A methionine on a helix marks this site on a DOPA 4,5-dioxygenase family protein from Pseudomonadota. Charged residues share the helix, and a loop bearing serines and an arginine follows it. The binder is a nanobody, numbered sequentially along its chain. All structures and effects here are computed by modelling, not measured.

Target: MPRRPENIYPRYHAHVYFGPATVEQARALRELAMVELASAASIGRFHEKLVGPHPHWSFQMAFGAESFEQVIGWLETKRAGLDVLVHGETGDDYADHTAHAMWLGNDAPLDLSGFTPKNA

Starting nanobody: EVQLVESGGGLVQAGESLRLSCAASGSISDFDFMGWYRQPPGKQREGVAAIESDDTAVYAESVKGRFAISKANAKNTVYLQMNSLRPEDTAVYYCKVQYDYRHYWGQGTQVTVSS

Backbone model:
């Protein structure tokens, strides 16, 4: 079972994953977030391409610990089956995408080639 | 570092129109998106409309068909045209921008719609 989100980090990114068959669903979700989560989260660009470590198309949401329950609860209600990577933002990019990675729905293997372990 | 100045609020009768303006201290073509949010008396702030850099507009269900968001890049200004106003539209209206994942808010402008 993928690790479920826990509010134990100071800041977070959530990456909503989608693809060609779900692009309009993800676009609608992002548009809804722009209206409903304006005070709780920053909403990133809509990527119809692979970016960074992500194995799917995606858009990002960025939020702090103070908004965690609101954003995660909203995603659970609204994501409608889209998988979401939720990771801590601790200053260690490798750990944030490995030890600090958490999931709503199914997990996915990340491309970690661009990250260097700080404690390795 | 982004400053926003709202204008255009006031007292109007139900069924009338108002146009809100929000002037920004930077080029609005560089923003992630801009939007209008409102806080009705005794309620939490709620989203009204947002517009992306490519002019894609989104609306809360309660205002669709009555309100229109637009922008004028040359004037660094975002507008909210509010038609067919109802008493339940009474609120302080706030302009917001998201730039580089940061939120910047205006001071708010009061809109009061009397029946």
């Amino acid at each position: 079972m993928p690790r479920r989100p826990e509010n134990i980090y100071p800041r977070y990114h959530a990456h909503v994953y989608f693809g060609p068959a779900t692009v309009e669903q993800a676009r609608a979700l992002r548009e809804l977030a722009m209206v409903e989560l304006a005070s709780a989260a920053s909403i990133g660009r809509f990527h119809e391409k692979l970016v960074g470590p992500h194995p799917h198309w995606s858009f990002q949401m960025a939020f702090g610990a103070e908004s965690f329950e609101q954003v995660i609860g909203w995603l659970e209600t609204k994501r409608a089956g889209l998988d979401v990577l939720v990771h801590g933002e601790t200053g260690d990019d490798y750990a944030d995408h490995t030890a600090h990675a958490m999931w709503l729905g199914n997990d996915a293997p990340l491309d970690l080639s661009g990250f260097t372990p700080k404690n390795a | 570092e982004v400053q926003l100045v709202e204008s255009g609020g006031g007292l109007v009768q139900a069924g009338e129109s108002l146009r809100l303006s929000c002037a920004a201290s930077g080029s609005i073509s560089d923003f992630d998106f801009m939007g209008w949010y409102r806080q009705p008396p005794g309620k939490q702030r709620e989203g009204v409309a947002a517009i992306e850099s490519d002019d894609t507009a989104v609306y809360a269900e309660s205002v669709k068909g009555r309100f229109a968001i637009s922008k004028a890049n040359a004037k660094n200004t975002v507008y909210l045209q509010m038609n067919s106003l109802r008493p339940e539209d009474t609120a302080v209206y706030y302009c917001k921008v998201q730039y580089d994942y940061r939120h910047y808010w205006g001071q708010g402008t009061q809109v009061t719609v009397s029946s």

Each design modifies the incumbent, the best so far, and is compared with it. Substitutions always belong to the binder.

True or false: F33G, in CDR1, strengthens predicted binding.

Result: False; predicted binding gets much weaker. F33 rests against target M34 and I43, and with glycine the model cannot place the binder reliably. The ring probably supplies needed hydrophobic contact.

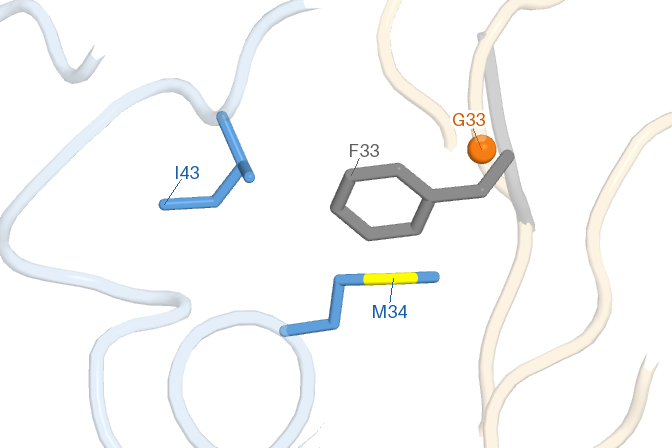
F33G, overlaid on the earlier pose near target M34 and I43, with the old side chain gray, the new orange and target residues blue. In every panel, a dashed line is a polar contact in that particular model; the text counts only contacts that most of the models share.

Is the effect of F33L/A50Y/K96F on predicted affinity positive, negative, or null?

Result: Strongly negative. Besides F33, this replaces CDR2's A50, which grazes target M34, and CDR3's K96, which hydrogen-bonds to the target's A38 backbone. No dependable pose emerges, and the three effects cannot be separated.

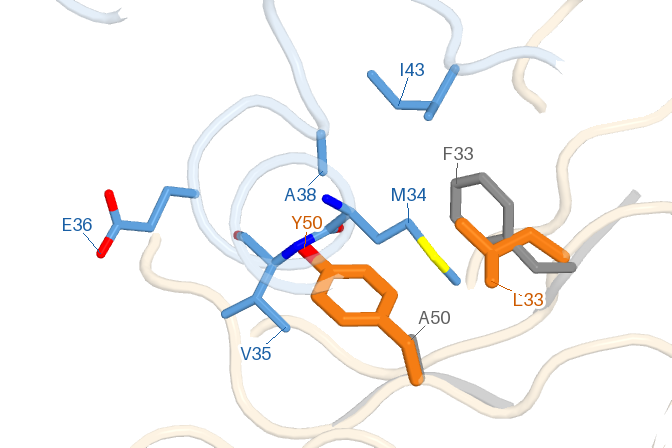
F33L and A50Y, overlaid on the earlier pose near target M34, A38 and I43.

After A50L, does predicted binding go down?

Result: No, it goes up instead. Leucine lies against target M34, which alanine only brushed, plausibly improving the nonpolar fit. Binder G47 gains a backbone hydrogen bond with target V35, although F33 leaves target I43. This becomes the incumbent.

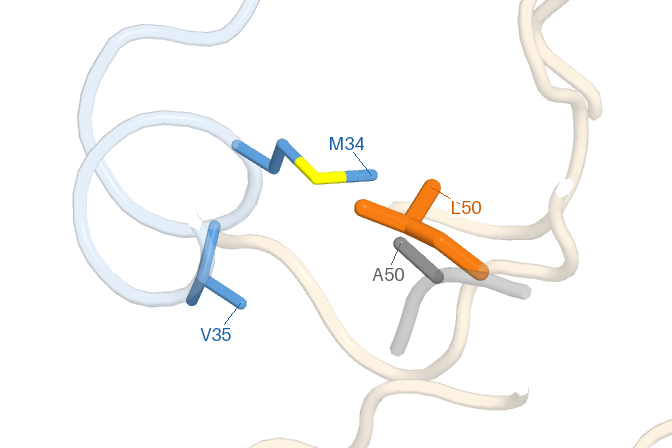
A50L beside target M34 and V35.

What is the expected affinity change for V58K, in CDR2?

Result: A large decrease. Valine sits against target E31 and M34; lysine yields no credible pose. Despite the nearby glutamate, a long charged chain seems to fit poorly here.

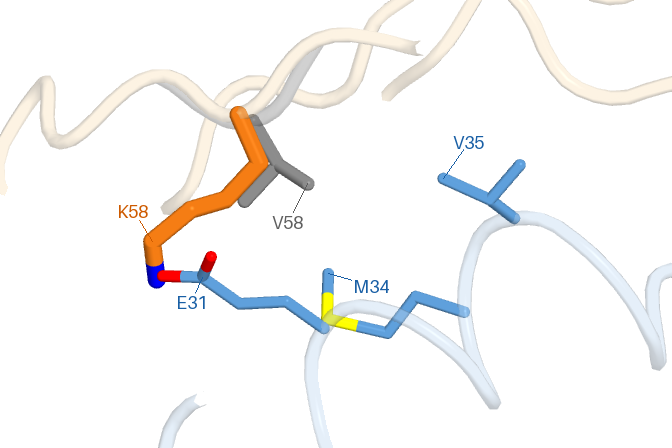
V58K, overlaid on the earlier pose near target E31, M34 and V35.

True or false: Q98N/Y101L, in CDR3, improves predicted binding.

Result: False; the prediction is far weaker. The shorter N98 keeps the hydrogen bond to the target's I43 backbone but loses touch with S42. L101 retains tyrosine's backbone bond to target S42 and contact with Q60, but loses the Q60 hydrogen bond and packing on S42, G44 and A62. Either substitution could be responsible.

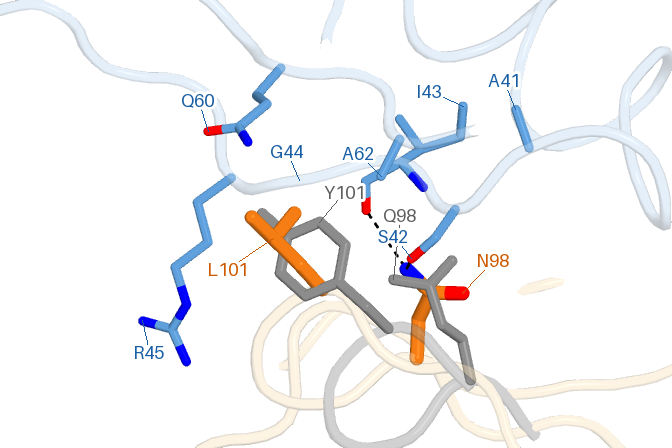
Q98N and Y101L near target S42, I43 and Q60.

Is the predicted effect of Y99F/H103G, in CDR3, positive, negative, or null?

Result: Negative. Position 99 makes no lasting target contact either way. H103 hydrogen-bonds to target S42 and the A38 and A41 backbones, whereas glycine merely skims S42. Losing those bonds, along with binder K96's bond to A38, probably explains the drop.

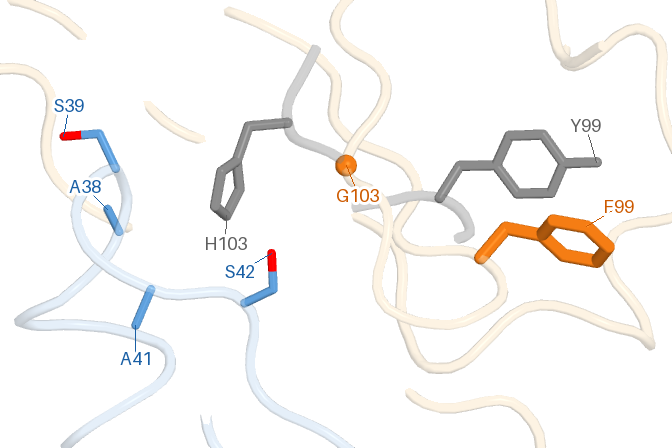
Y99F and H103G, with target A38, A41 and S42.

Does modelled binding fall after E52Q, in CDR2?

Result: Yes, sharply. Glutamate's salt bridge with target R30 gives way to neutral hydrogen bonds with R30 and E31, while M34 contact persists. Binder Y101 also loses its hydrogen bond to target Q60. The lost charge pair may matter in this pose.

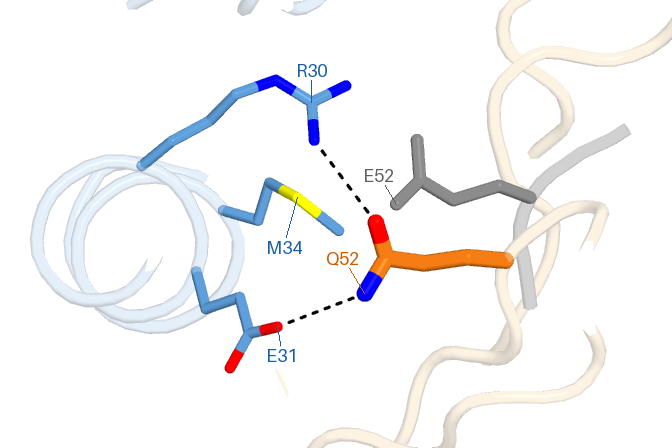
E52Q beside target R30, E31 and M34.

What affinity change is expected for D30G/E52Q/Y101L?

Result: An increase, with a shifted pose. In CDR1, D30 had no stable contact; G30 hydrogen-bonds through its backbone to target R45, and binder D32 forms a salt bridge with that arginine. Q52 trades the R30 salt bridge for a hydrogen bond to target E31. L101 loses the Q60 hydrogen bond but nestles against target H13, S42, Q60 and A62.

Two of these substitutions appeared in losing designs, so context evidently matters, though none earns individual credit. All three join the incumbent.

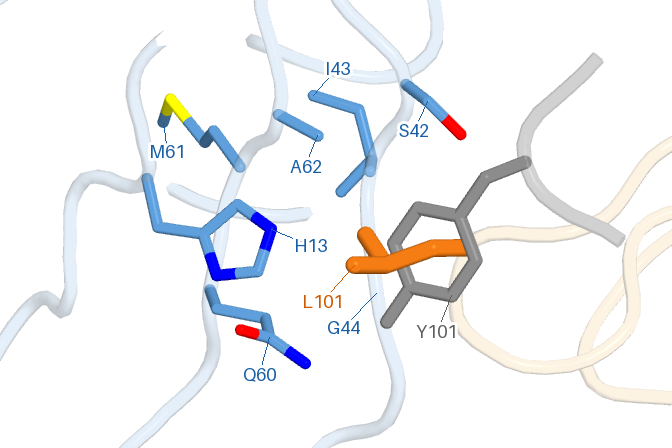
Y101L among target H13, S42, Q60 and A62.

True or false: the reversion L50A strengthens predicted binding.

Result: False; it is essentially unchanged. Alanine now reaches target M34 too, and new contacts with target A38 and S39 may offset lost hydrogen bonds to V35 and S42. Leucine's advantage apparently depends on the pose. The incumbent keeps L50.

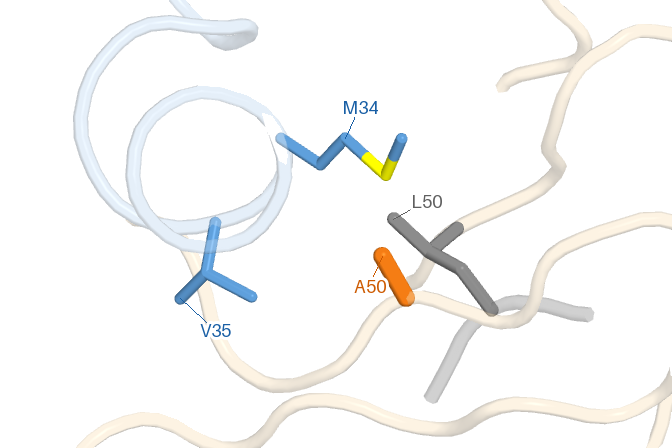
L50A beside target M34 and V35.

On this incumbent, is the predicted effect of Y99F/H103G positive, negative, or null?

Result: Positive. H103 has already lost its hydrogen bonds and only grazes target S42, so removing it presumably costs little now. Either aromatic residue at 99 just brushes target R45. The contacts do not explain the gain itself. Both substitutions are carried forward.

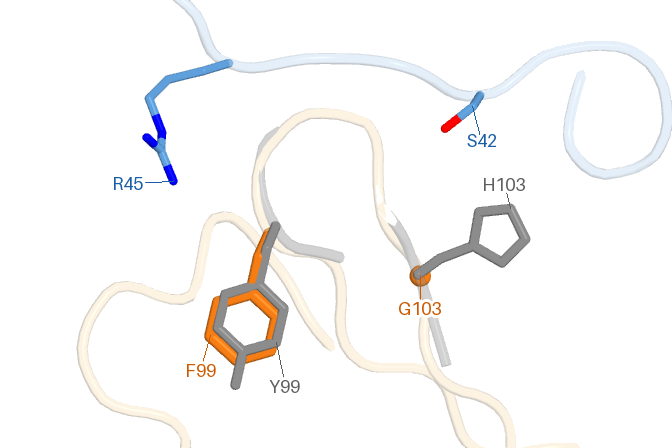
Y99F and H103G, with target S42 and R45.

After F31Y, in CDR1, does predicted binding go down?

Result: No, it stays about level. Neither ring holds a contact with the target, so the added hydroxyl seemingly has nothing to engage. F31 stays.

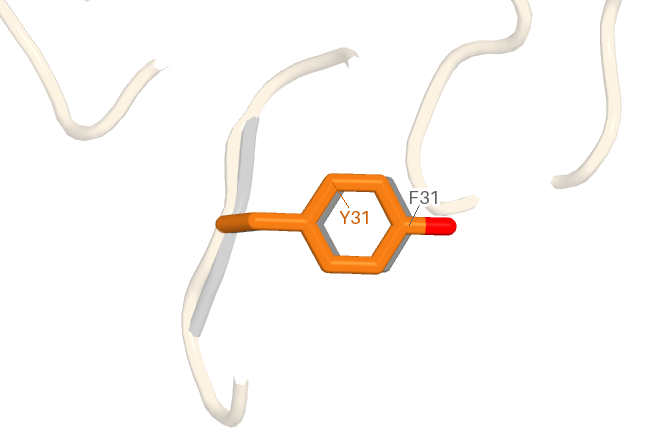
F31Y, with no target residue close enough to draw.

What is the expected affinity change for Q52P?

Result: A steep decrease. Glutamine hydrogen-bonds to target R30 and E31 and leans on M34. Proline has no polar group for those bonds and scarcely reaches M34; it may also strain CDR2.

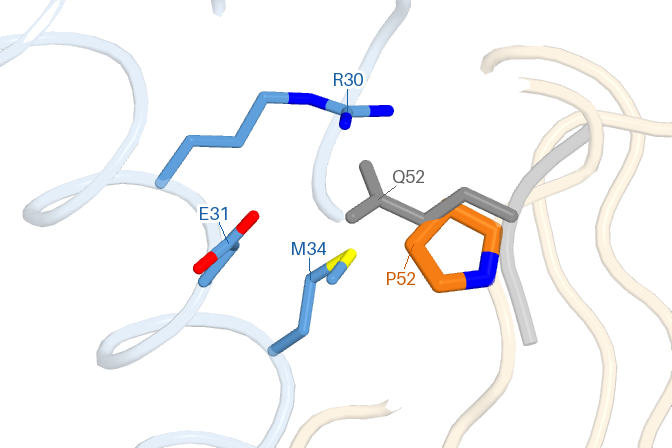
Q52P beside target R30, E31 and M34.

True or false: G30D/V58K/D100E tightens predicted binding.

Result: False; predicted binding weakens greatly, and no trustworthy pose remains. In the incumbent, G30 and CDR3's D100 both hydrogen-bond with target R45, and V58 touches target E31. V58K was damaging alone earlier and could suffice here, leaving the other two unresolved.

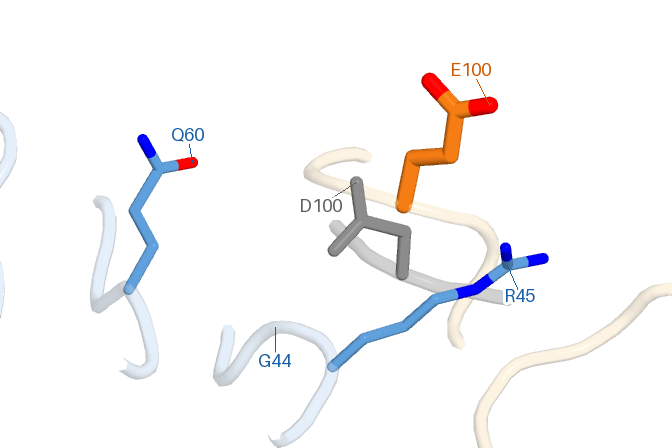
D100E, overlaid on the earlier pose near target G44, R45 and Q60.

Is the effect of F33D on modelled affinity positive, negative, or null?

Result: Heavily negative. Aspartate still touches target M34 and adds a salt bridge with R30, but hydrogen bonds from binder G30, Y37 and Q52 disappear. A new charge pair apparently cannot replace the ring against methionine.

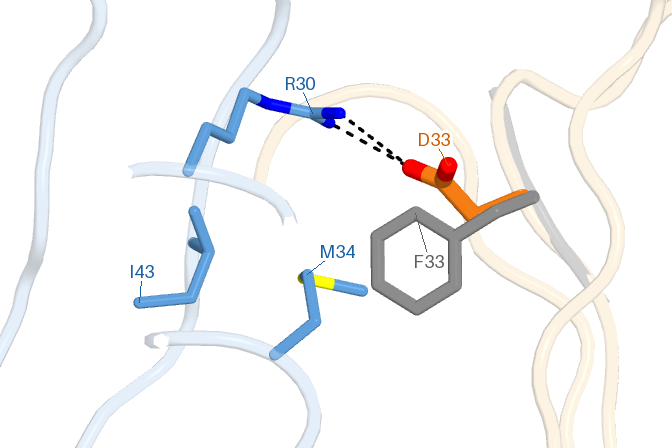
F33D near target R30, M34 and I43.

Does predicted binding drop after D100L?

Result: Yes, by a wide margin. Leucine still lies along target R45 but cannot make aspartate's hydrogen bond to its backbone. Binder G30 loses its R45 bond too, and L101 leaves target Q60, suggesting that D100 steadies this whole patch.

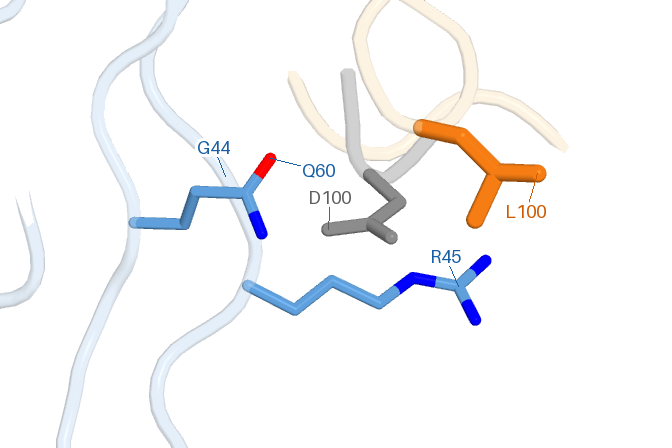
D100L beside target G44, R45 and Q60.

What change in affinity is expected for F33Q/V58N/L101Q?

Result: A large decrease, with no convincing pose. Polar amides replace the side chains touching target M34, E31 and the S42/Q60/A62 surface, respectively. Lost hydrophobic packing is a likely cause, but no single position can be blamed.

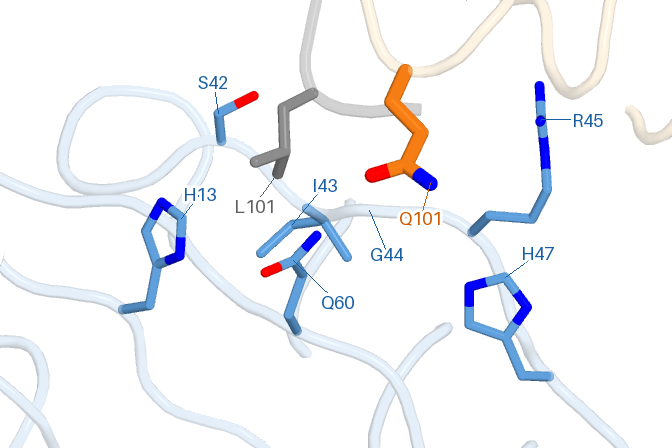
L101Q, overlaid on the earlier pose near target S42, G44 and Q60.

True or false: L50H/D100S strengthens predicted binding.

Result: False; it is predicted to be far weaker, and the binder's placement becomes uncertain. Histidine brings a polar ring to the position facing target M34, while serine removes the carboxylate beside target R45. Either could be harmful.

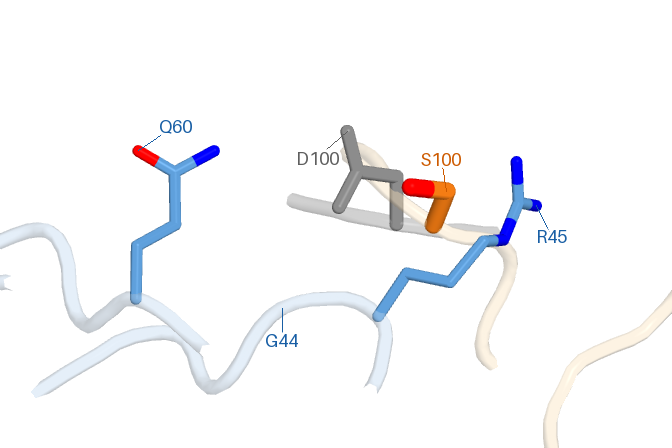
D100S, overlaid on the earlier pose near target G44, R45 and Q60.

The best design overall carries D30G/A50L/E52Q/Y99F/Y101L/H103G. Its modelled interface is confident, and its predicted binding far exceeds that of the starting nanobody.

Final nanobody: EVQLVESGGGLVQAGESLRLSCAASGSISGFDFMGWYRQPPGKQREGVALIQSDDTAVYAESVKGRFAISKANAKNTVYLQMNSLRPEDTAVYYCKVQFDLRGYWGQGTQVTVSS

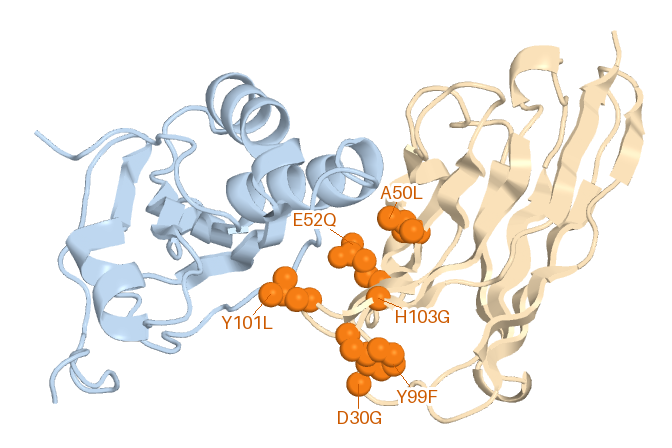
The final complex, with the target pale blue, the binder pale orange and side chains that differ from the start as orange spheres.

The predictions favor a binder that surrounds target M34 with nonpolar side chains: phenylalanine at 33 and leucine at 50, where alanine also serves in the shifted pose. Framework Y37 and G47 add hydrogen bonds to the helix backbone. Position 52 suits a polar partner for target R30 and E31, glutamate in the earlier pose or glutamine in the later one, beside a compact valine at 58.

On the target's loop, the preferred arrangement holds R45 with binder D32, D100 and the G30 backbone. Binder Q98 hydrogen-bonds to target S42, and L101 covers S42, G44, Q60 and A62. Histidine at 103 appears dispensable only once its hydrogen bonds are gone.

The predictions argue against glycine or aspartate at 33, proline at 52, lysine at 58 and leucine at 100, and against adding a salt bridge at the expense of the packing around target M34.